Q: The target is a fasciclin domain-containing protein from Leptolyngbya, possibly a single domain of it.

Target sequence: MQTRPGTGTTRPGAGTQPGTGTQPGTGTTQPTTPQATNDQTLTQLLLQASSTGSFRTLARIVQEAGLANALQSRGGSYTIFAPTDAAFAALPQGTLERLLQPRNRPLLLRILAYHVVPGQVTSSELRTGAVTSLAGGLAVRVTPQRVLINDGSVVQPDIQASNGVIHAVSRVLIPADIRSRLASLR

Starting minibinder sequence: MIVKRITKNVIVEYIDGIPILMLFVGKDGEPISIYELFLDAFFKNKKDKKKKIKEFYKKAKKENKKYYQ

Computed backbone of the complex, before any changes:
Amino acid sequence: MQTRPGTGTTRPGAGTQPGTGTQPGTGTTQPTTPQATNDQTLTQLLLQASSTGSFRTLARIVQEAGLANALQSRGGSYTIFAPTDAAFAALPQGTLERLLQPRNRPLLLRILAYHVVPGQVTSSELRTGAVTSLAGGLAVRVTPQRVLINDGSVVQPDIQASNGVIHAVSRVLIPADIRSRLASLR
Amino acid sequence: MIVKRITKNVIVEYIDGIPILMLFVGKDGEPISIYELFLDAFFKNKKDKKKKIKEFYKKAKKENKKYYQ
């Protein structure tokens, strides 16, 4: 009869007392993303993390591209491979600034769409092979140590939202047919 | 504008390579639901978006029927 460990809630019943629960310091219980598992969609979660999370650059880009209301379906599910701020910093100097120019917005939107896979795919469901994103194929490679997506790796998997899952990745994913265009952006 | 099936269960409409709408299709081929992708990047007015969604659904159902004939 262990349901009252909710004890955990109240029960000092010995070792199962995850001695947490009793700290009203709710701020200590994963405060950065607790909202992610409630009602927030993928886009809402990314935008709310803009000031305190790993996705400040991505959130700014989503907002500037006019995509604040994208992917709002509550019944659908998506997988976003979300580049971290470090992933954006690894782009060649000036690349992000040029992509953000209005004349390059269609290219930016294609790159963003490349990070979105229809359907919810948790890290345990990823398999080595091709995965179809909204803007082309991604090469997934699963090893015992890590999951690779194209030339990057998953650095934080399974960030849950109401309509899907986010996997933080170490590189901005660029479709192969776009790479030469990036080198020549004006 | 191009409407195409990208997986067994997903039909997408693109503008210049940018996905704006998706129809999710069930395992028996039945349409399940329409999802807005990057529609807001091209259409700001709610009336225009509703019109575009209706037009997409008609096209997407036609593409879906071709697959399951």
């Amino acid at each position: 009869m262990q349901t009252r460990p909710g004890t955990g809630t109240t029960r000092p019943g010995a070792g199962t007392q995850p001695g947490t629960g009793t700290q009203p310091g709710t701020g200590t219980t994963q405060p950065t993303t607790p909202q992610a598992t409630n009602d927030q969609t993928l886009t809402q979660l990314l935008l709310q993390a803009s000031s305190t999370g790993s996705f400040r650059t991505l959130a700014r880009i989503v907002q500037e591209a006019g995509l604040a209301n994208a992917l709002q379906s509550r019944g659908g599910s998506y997988t976003i491979f979300a580049p971290t701020d470090a992933a954006f910093a690894a782009l060649p100097q000036g690349t992000l600034e040029r992509l953000l120019q209005p004349r390059n917005r269609p290219l930016l939107l294609r790159i963003l769409a490349y990070h979105v896979v229809p359907g919810q795919v948790t890290s345990s469901e990823l398999r080595t092979g091709a995965v179809t994103s909204l803007a082309g194929g991604l090469a997934v490679r699963v090893t015992p140590q890590r999951v690779l997506i194209n030339d990057g790796s998953v650095v934080q998997p399974d960030i849950q939202a109401s309509n899907g899952v986010i996997h933080a990745v170490s590189r901005v994913l660029i479709p192969a047919d776009i790479r030469s265009r990036l080198a020549s952006l004006r | 504008m191009i409407v195409k099936r990208i997986t067994k269960n997903v039909i997408v409409e693109y503008i210049d390579g940018i996905p704006i709408l998706m129809l999710f299709v069930g395992k028996d081929g039945e349409p399940i639901s329409i999802y807005e992708l990057f529609l807001d990047a091209f259409f700001k007015n709610k009336k225009d978006k509703k019109k575009k969604i209706k037009e997409f659904y008609k096209k997407a159902k036609k593409e879906n029927k071709k697959y399951y004939q």

A: All structures and binding outcomes here are computed predictions, and none rests on an experiment.

Q: The binder's Asp16, in a loop, only grazes the target's Arg110. Is binding lost with D16E?

A: No, it is predicted to be preserved, and the parent sequence stays as it is. The pose shifts, but Glu16 still only grazes Arg110. The longer acidic side chain apparently gets no useful salt bridge from this position.

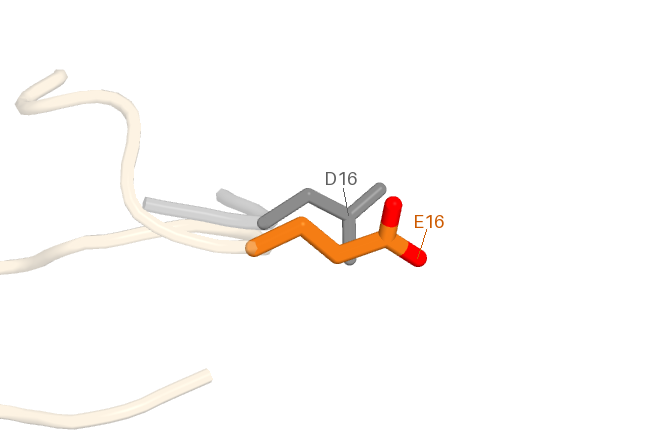
D16E, with no target residue near enough to draw; close-ups show the old side chain in gray, the new one in orange and target residues in blue. These views use one predicted model apiece and draw its polar contacts as dashes; the text counts only contacts that most of the models share.

Q: Tyr35, on the binder's fourth strand, lies against the target's Ser73, Gly75 and Gly76 and hydrogen-bonds to the Gly76 backbone. Does Y35N make a weaker binder?

A: No, a stronger one is predicted, and Y35N enters the parent sequence. Asn35 hydrogen-bonds to the target's Gly75 backbone and to Tyr78, which it also rests against, while the binder's Ser33 gains contact with Gly75. A compact amide probably suits the exposed polar groups of this glycine-rich loop better than a bulky ring.

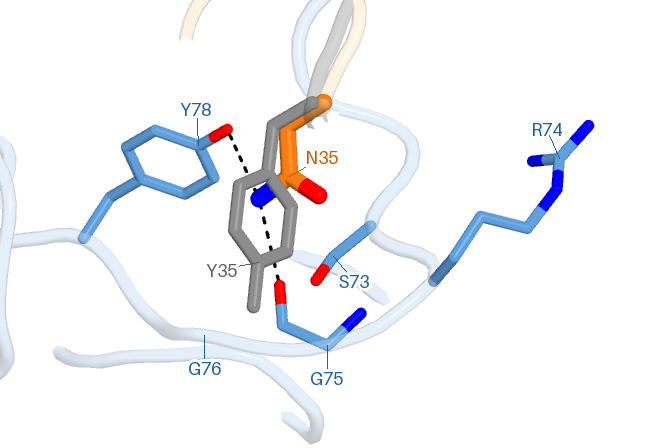
Y35N beside the target's Ser73, Arg74, Gly75, Gly76 and Tyr78.

Q: Thr7, on the binder's first strand, touches the target's Thr132. What happens to binding in the T7L mutant?

A: It likely stays put, so the swap is dropped. Leu7 makes the same contact, which suggests that neither the hydroxyl nor extra hydrocarbon matters much here.

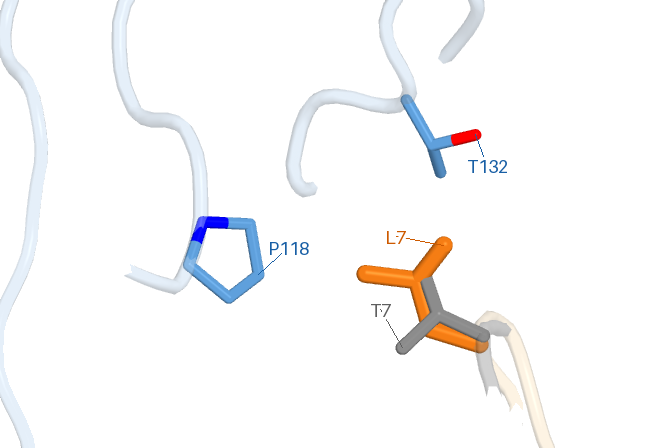
T7L with the target's Pro118 and Thr132.

Q: Its neighbor Ile6 sits against the target's Thr132 and Leu134. Is I6H a gain or a loss?

A: A predicted loss, and Ile6 stays. His6 keeps both contacts and reaches the target's Pro118, but the binder's Thr7 comes off Thr132. A flat ring may fit less well than a branched aliphatic side chain, unsettling the residue next door.

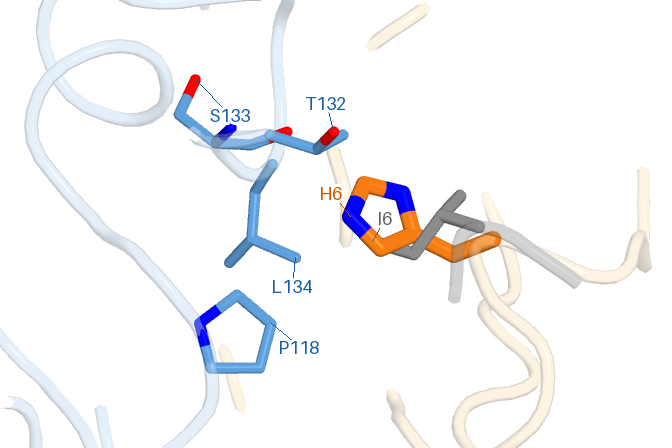
I6H with the target's Pro118, Thr132, Ser133 and Leu134.

Q: Ile34, on the binder's fourth strand, just brushes the target's Arg74. Does I34P impair binding?

A: No, modelled binding is left intact, though the swap is not kept. Pro34 is equally peripheral, and the binder's Ser33 trades its contact with the target's Gly75 for a hydrogen bond to the Arg74 backbone. Proline often disrupts strands, but this position seems to accommodate it.

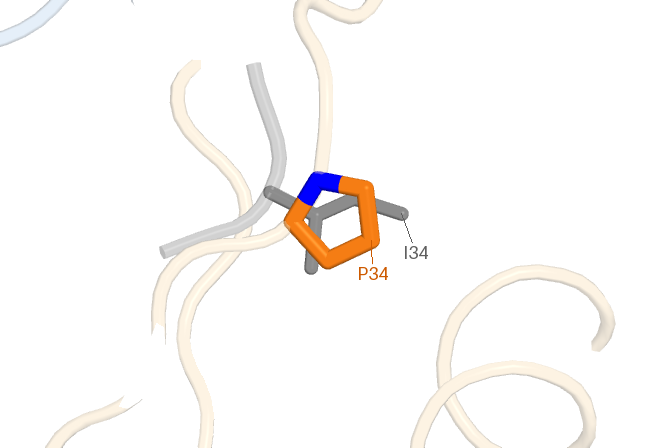
I34P, with no target residue near enough to draw.

Q: Tyr14, on the binder's second strand, leans on the target's Leu134 and hydrogen-bonds to its backbone. Is binding lost with Y14M?

A: Yes, predicted binding declines sharply, so Tyr14 remains. Met14 hardly reaches Leu134, and a new contact between the binder's Ile18 and the target's Arg110 does not compensate. Methionine is hydrophobic, but it probably cannot replace a rigid ring that both covers the leucine and positions a hydroxyl.

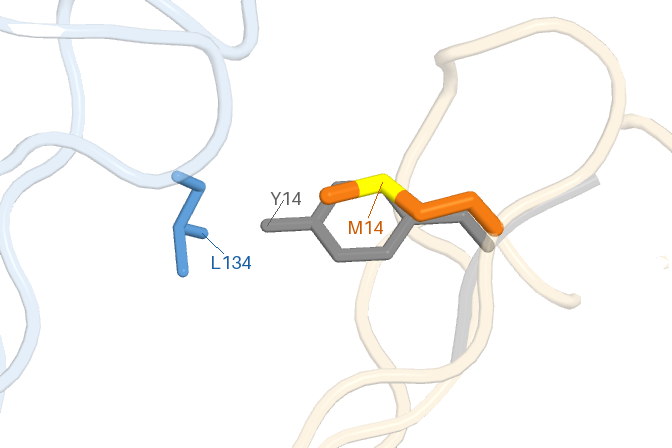
Y14M beside the target's Leu134.

Q: The binder's Asn35 hydrogen-bonds to the target's Gly75 backbone and Tyr78, and rests against Tyr78. Does N35K make a weaker binder?

A: No, predicted binding is about unchanged, and Asn35 stays. Lys35 hydrogen-bonds to the target's Ser73 and Arg74 backbone and lies along Gly75. The binder's Glu36 loses its backbone bond to the target's Leu71, its Phe38 exchanges the target's Ala70 and Ala113 for Ala65, and its Ile18 picks up Arg110. The loop seems to accept different polar, non-aromatic partners, with gains and losses roughly balancing.

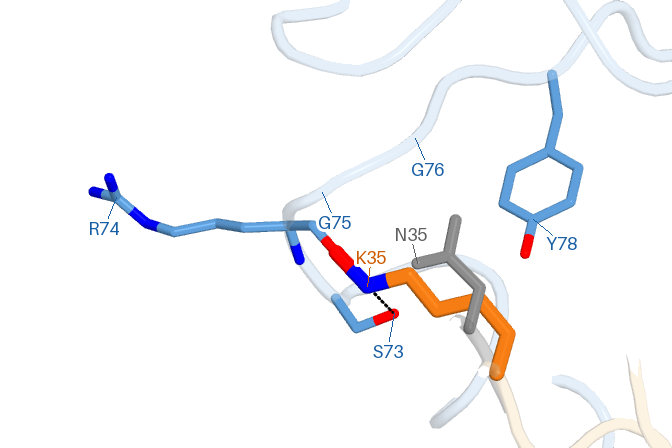
N35K with the target's Ser73, Arg74, Gly75, Gly76 and Tyr78.

Q: Asp40, in a binder loop, skims the target's Gly66 and Asn69. What happens to binding with D40N?

A: It likely holds level, and the parent sequence is unchanged. Asn40 has no lasting contact, so the charge seems dispensable. The binder's Glu36 loses its bond to Leu71 and its Phe38 leaves Ala70 and Leu112, while its Ile18 gains the target's Arg110. The contacts do not explain why this costs so little.

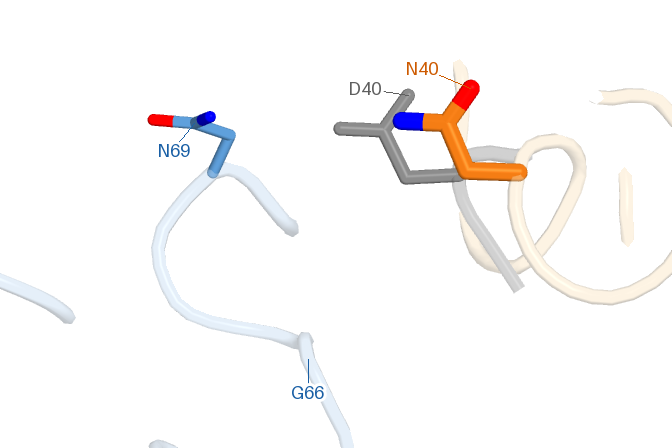
D40N near the target's Gly66 and Asn69.

Q: Back at the binder's Tyr14, which covers the target's Leu134 and bonds to its backbone, is Y14E a gain or a loss?

A: A large predicted loss, so it is discarded. Glu14 scarcely meets Leu134. A carboxylate offers little to a leucine side chain and normally cannot donate a hydrogen bond. Together with the methionine result, this suggests that neither hydrophobicity nor polarity alone replaces tyrosine.

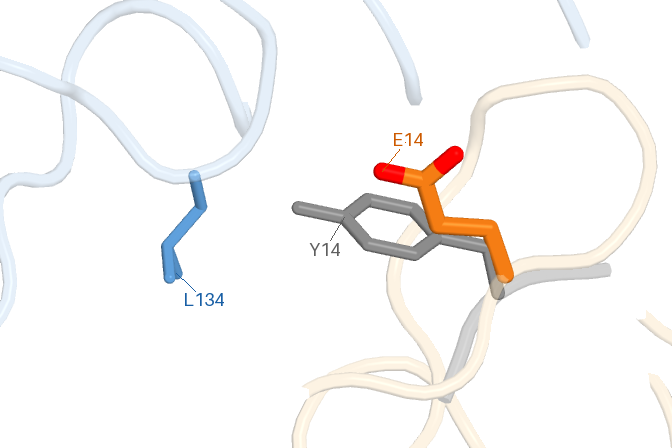
Y14E beside the target's Leu134.

Q: Val12, on the same binder strand, has only a glancing contact with the target's Leu134. Does V12I impair binding?

A: No, binding is expected to be much the same, and Val12 stays. Ile12 remains at the fringe of Leu134, and the binder's Ser33 loses the target's Gly75. One extra carbon apparently does not close the gap.

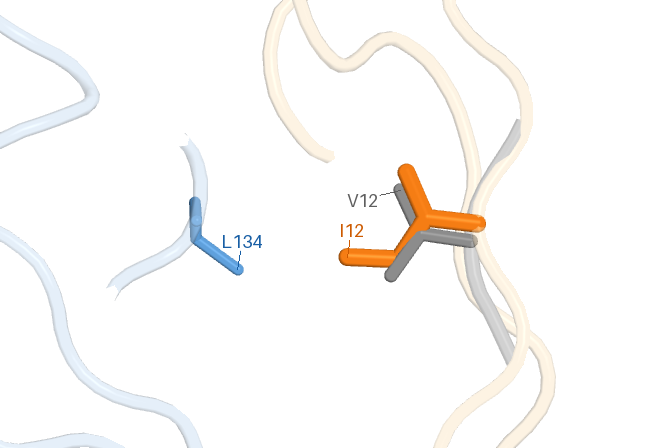
V12I near the target's Leu134.

Q: Met22, on the binder's third strand, presses against the target's Tyr78. Is binding lost with M22N?

A: No, a gain is predicted, and M22N joins Y35N in the parent sequence. Asn22 hydrogen-bonds to Tyr78, and the binder's Phe24 now rests against that tyrosine too. The shorter amide may both satisfy the tyrosine's hydroxyl and leave room for the phenylalanine ring, though the two effects cannot be separated here.

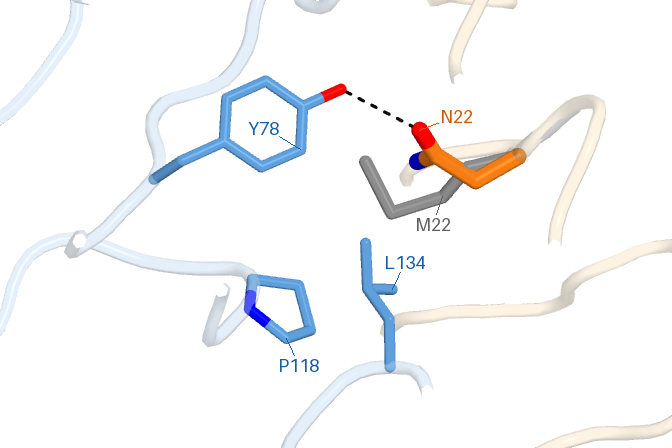
M22N with the target's Tyr78, Pro118 and Leu134.

Q: That Phe24, also on the third strand, spans the target's Gly76, Tyr78 and Pro118. Does F24L make a weaker binder?

A: Yes, weaker in the prediction, so Phe24 is kept. Leu24 only brushes the target's Gly75 and Gly76, and the binder's Asn35 loses its hydrogen bond to Tyr78. Leucine probably lacks the reach and flat face needed to bridge this patch.

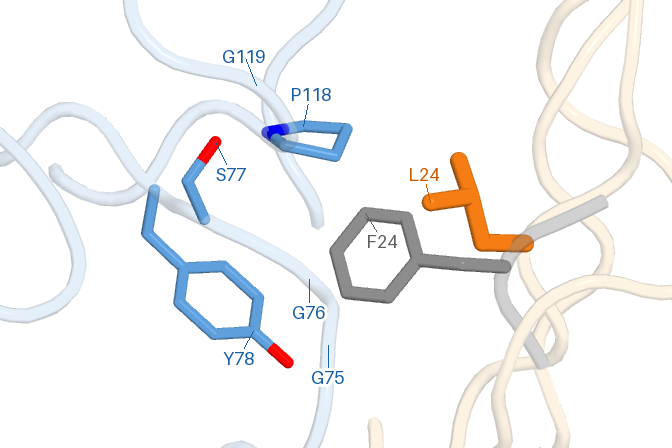
F24L with the target's Gly75, Gly76, Ser77, Tyr78, Pro118 and Gly119.

Q: Ala41, in a binder loop, hydrogen-bonds through its backbone to the target's Arg105. What happens to binding in the A41S mutant?

A: It likely stays where it is, and the swap is set aside. Ser41 also hydrogen-bonds to Arg105. The binder's Ile18 gains the target's Arg110, while its Phe38 loses Ala70 and Leu112. The hydroxyl seems to add little where the backbone already provides a partner.

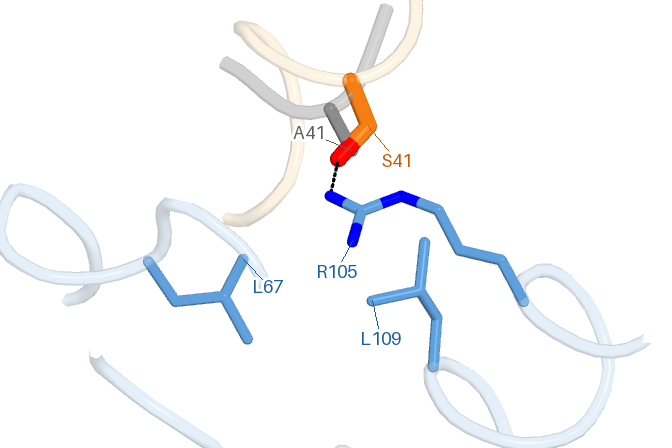
A41S with the target's Leu67, Arg105 and Leu109.

Q: Ile32, on the binder's fourth strand, rests on the target's Gly75. Is I32M a gain or a loss?

A: Seemingly neither, a predicted wash, so Ile32 stays. Met32 makes no persistent contact with the target, which suggests that this touch on the glycine contributes little.

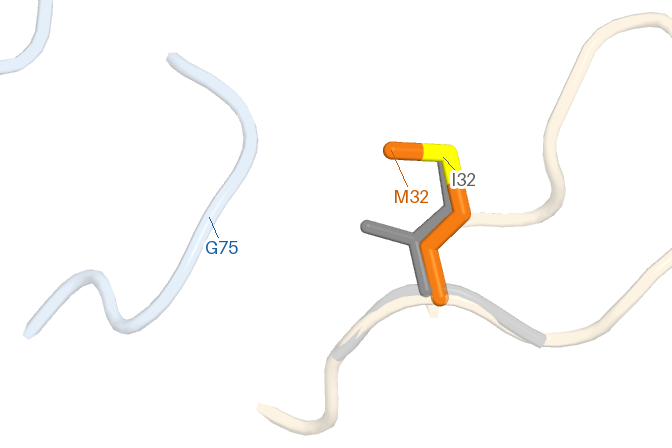
I32M near the target's Gly75.

Q: The binder's Phe24 still covers the target's Gly76, Tyr78 and Pro118. Does F24P impair binding?

A: Yes, modelled binding is severely impaired, and the parent sequence keeps Phe24. Pro24 holds no stable contact, and the binder's Ser33 comes away from the target's Gly75. Proline gives up even more reach than leucine and removes a backbone NH from the strand, either of which could explain the larger drop.

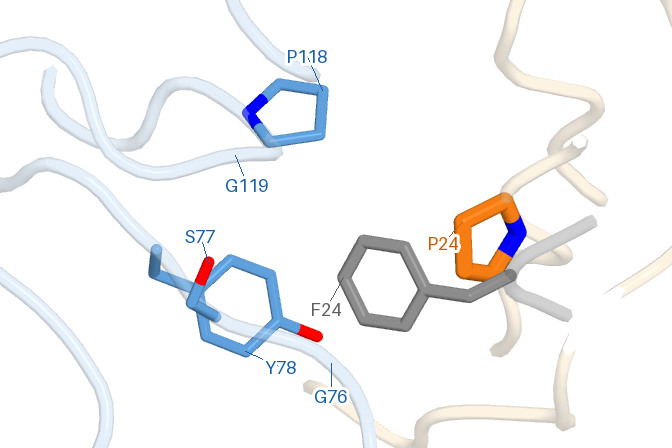
F24P with the target's Gly76, Ser77, Tyr78, Pro118 and Gly119.

Q: Returning to the binder's Ala41 and its backbone bond to the target's Arg105, is binding lost with A41Y?

A: No, it is predicted to be preserved, and Ala41 stays. Tyr41 lies against the target's Arg105 and Leu109 in place of that bond. The binder's Ile18 gains Arg110 and its Phe38 loses Leu112. This position appears to have room for small or large side chains without rewarding either.

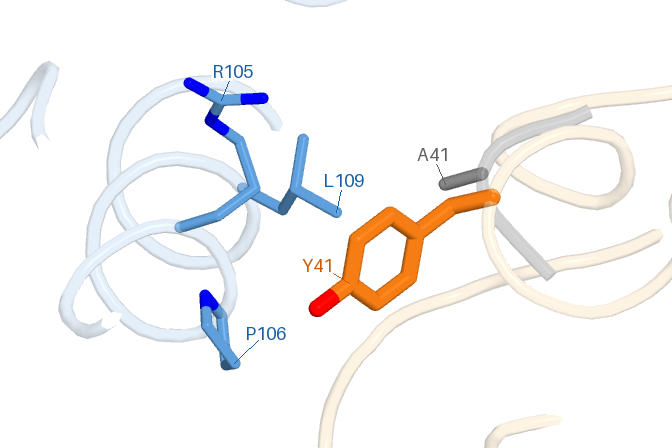
A41Y with the target's Arg105, Pro106 and Leu109.

Q: The binder's Ile6 contacts the target's Thr132 and Leu134. Does I6Y make a weaker binder?

A: Yes, a weaker one is expected, so it is not adopted. Tyr6 adds the target's Pro118 and Ser133, but the binder's Thr7 leaves Thr132 and its Tyr14 no longer rests on Leu134. The binder's Asn35 switches its hydrogen bond from Tyr78 to Ser73, and its Ala41 gains Leu109. As with histidine, a ring seems to reach more of the target at its neighbors' expense.

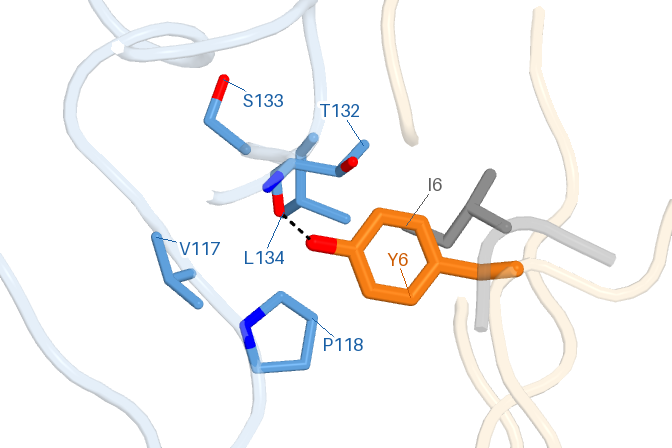
I6Y with the target's Val117, Pro118, Thr132, Ser133 and Leu134.

Q: With Asn22 present, the binder's Asn35 touches the target's Ser73 and hydrogen-bonds to the Arg74 backbone and Tyr78. What happens to binding with N35Y?

A: It likely goes down steeply, and Asn35 is retained. Tyr35 lies on Ser73, Gly75 and Gly76 and bonds to both glycine backbones, but the Tyr78 bond is gone. The binder's Phe24 also loses Gly76, and its Ser33 loses Gly75. Since lysine does without the Tyr78 bond in the earlier parent sequence, the ring's bulk, edging neighbors off the loop, is probably part of the cost.

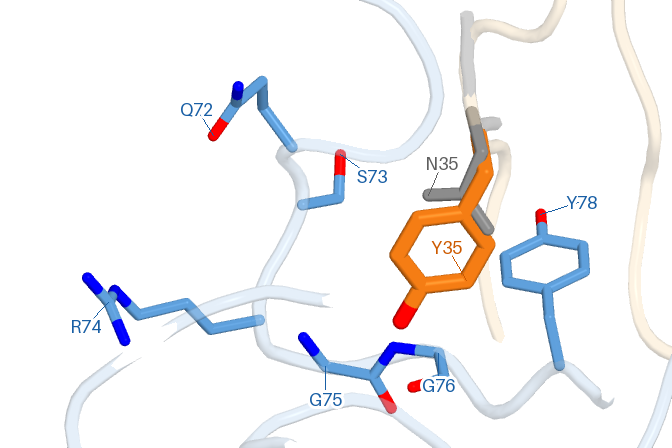
N35Y with the target's Gln72, Ser73, Arg74, Gly75, Gly76 and Tyr78.

Q: Which design is best overall?

A: The M22N+Y35N mutant, which is predicted to bind far better than the starting design, with a confidently modelled interface.

Its sequence: MIVKRITKNVIVEYIDGIPILNLFVGKDGEPISINELFLDAFFKNKKDKKKKIKEFYKKAKKENKKYYQ

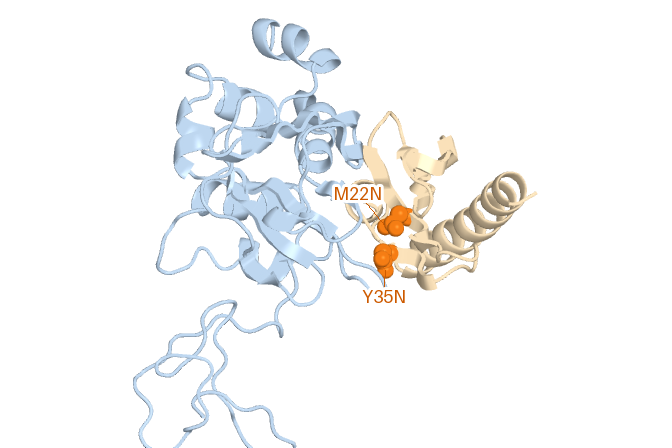
The final complex, with the target in pale blue, the binder in pale orange and the side chains that differ from the start as orange spheres.

Q: What does this target want from a binder?

A: The predictions favor compact polar side chains beside the target's Tyr78 and glycine-rich loop: asparagine at binder positions 22 and 35, with lysine a comparable option at 35 when tried alongside Met22. They favor phenylalanine at 24, bridging the target's Gly76, Tyr78 and Pro118, and both tyrosine at 14 and the aliphatic isoleucine at 6 against its Leu134.

The binder's Ile18, Pro19, Leu37 and Phe38 provide further hydrophobic contact, largely with the target's Leu109, Ala113 and Leu134, but no mutant tests them. Binder positions 7, 12, 16, 32, 34, 40 and 41 tolerate the swaps tried, with no clear predicted gain.

The predictions argue against histidine or tyrosine at 6, tyrosine at 35, and giving up the aromatic ring at 14 or 24. They favor side chains that fit alongside their neighbors over ones that merely touch more of the target.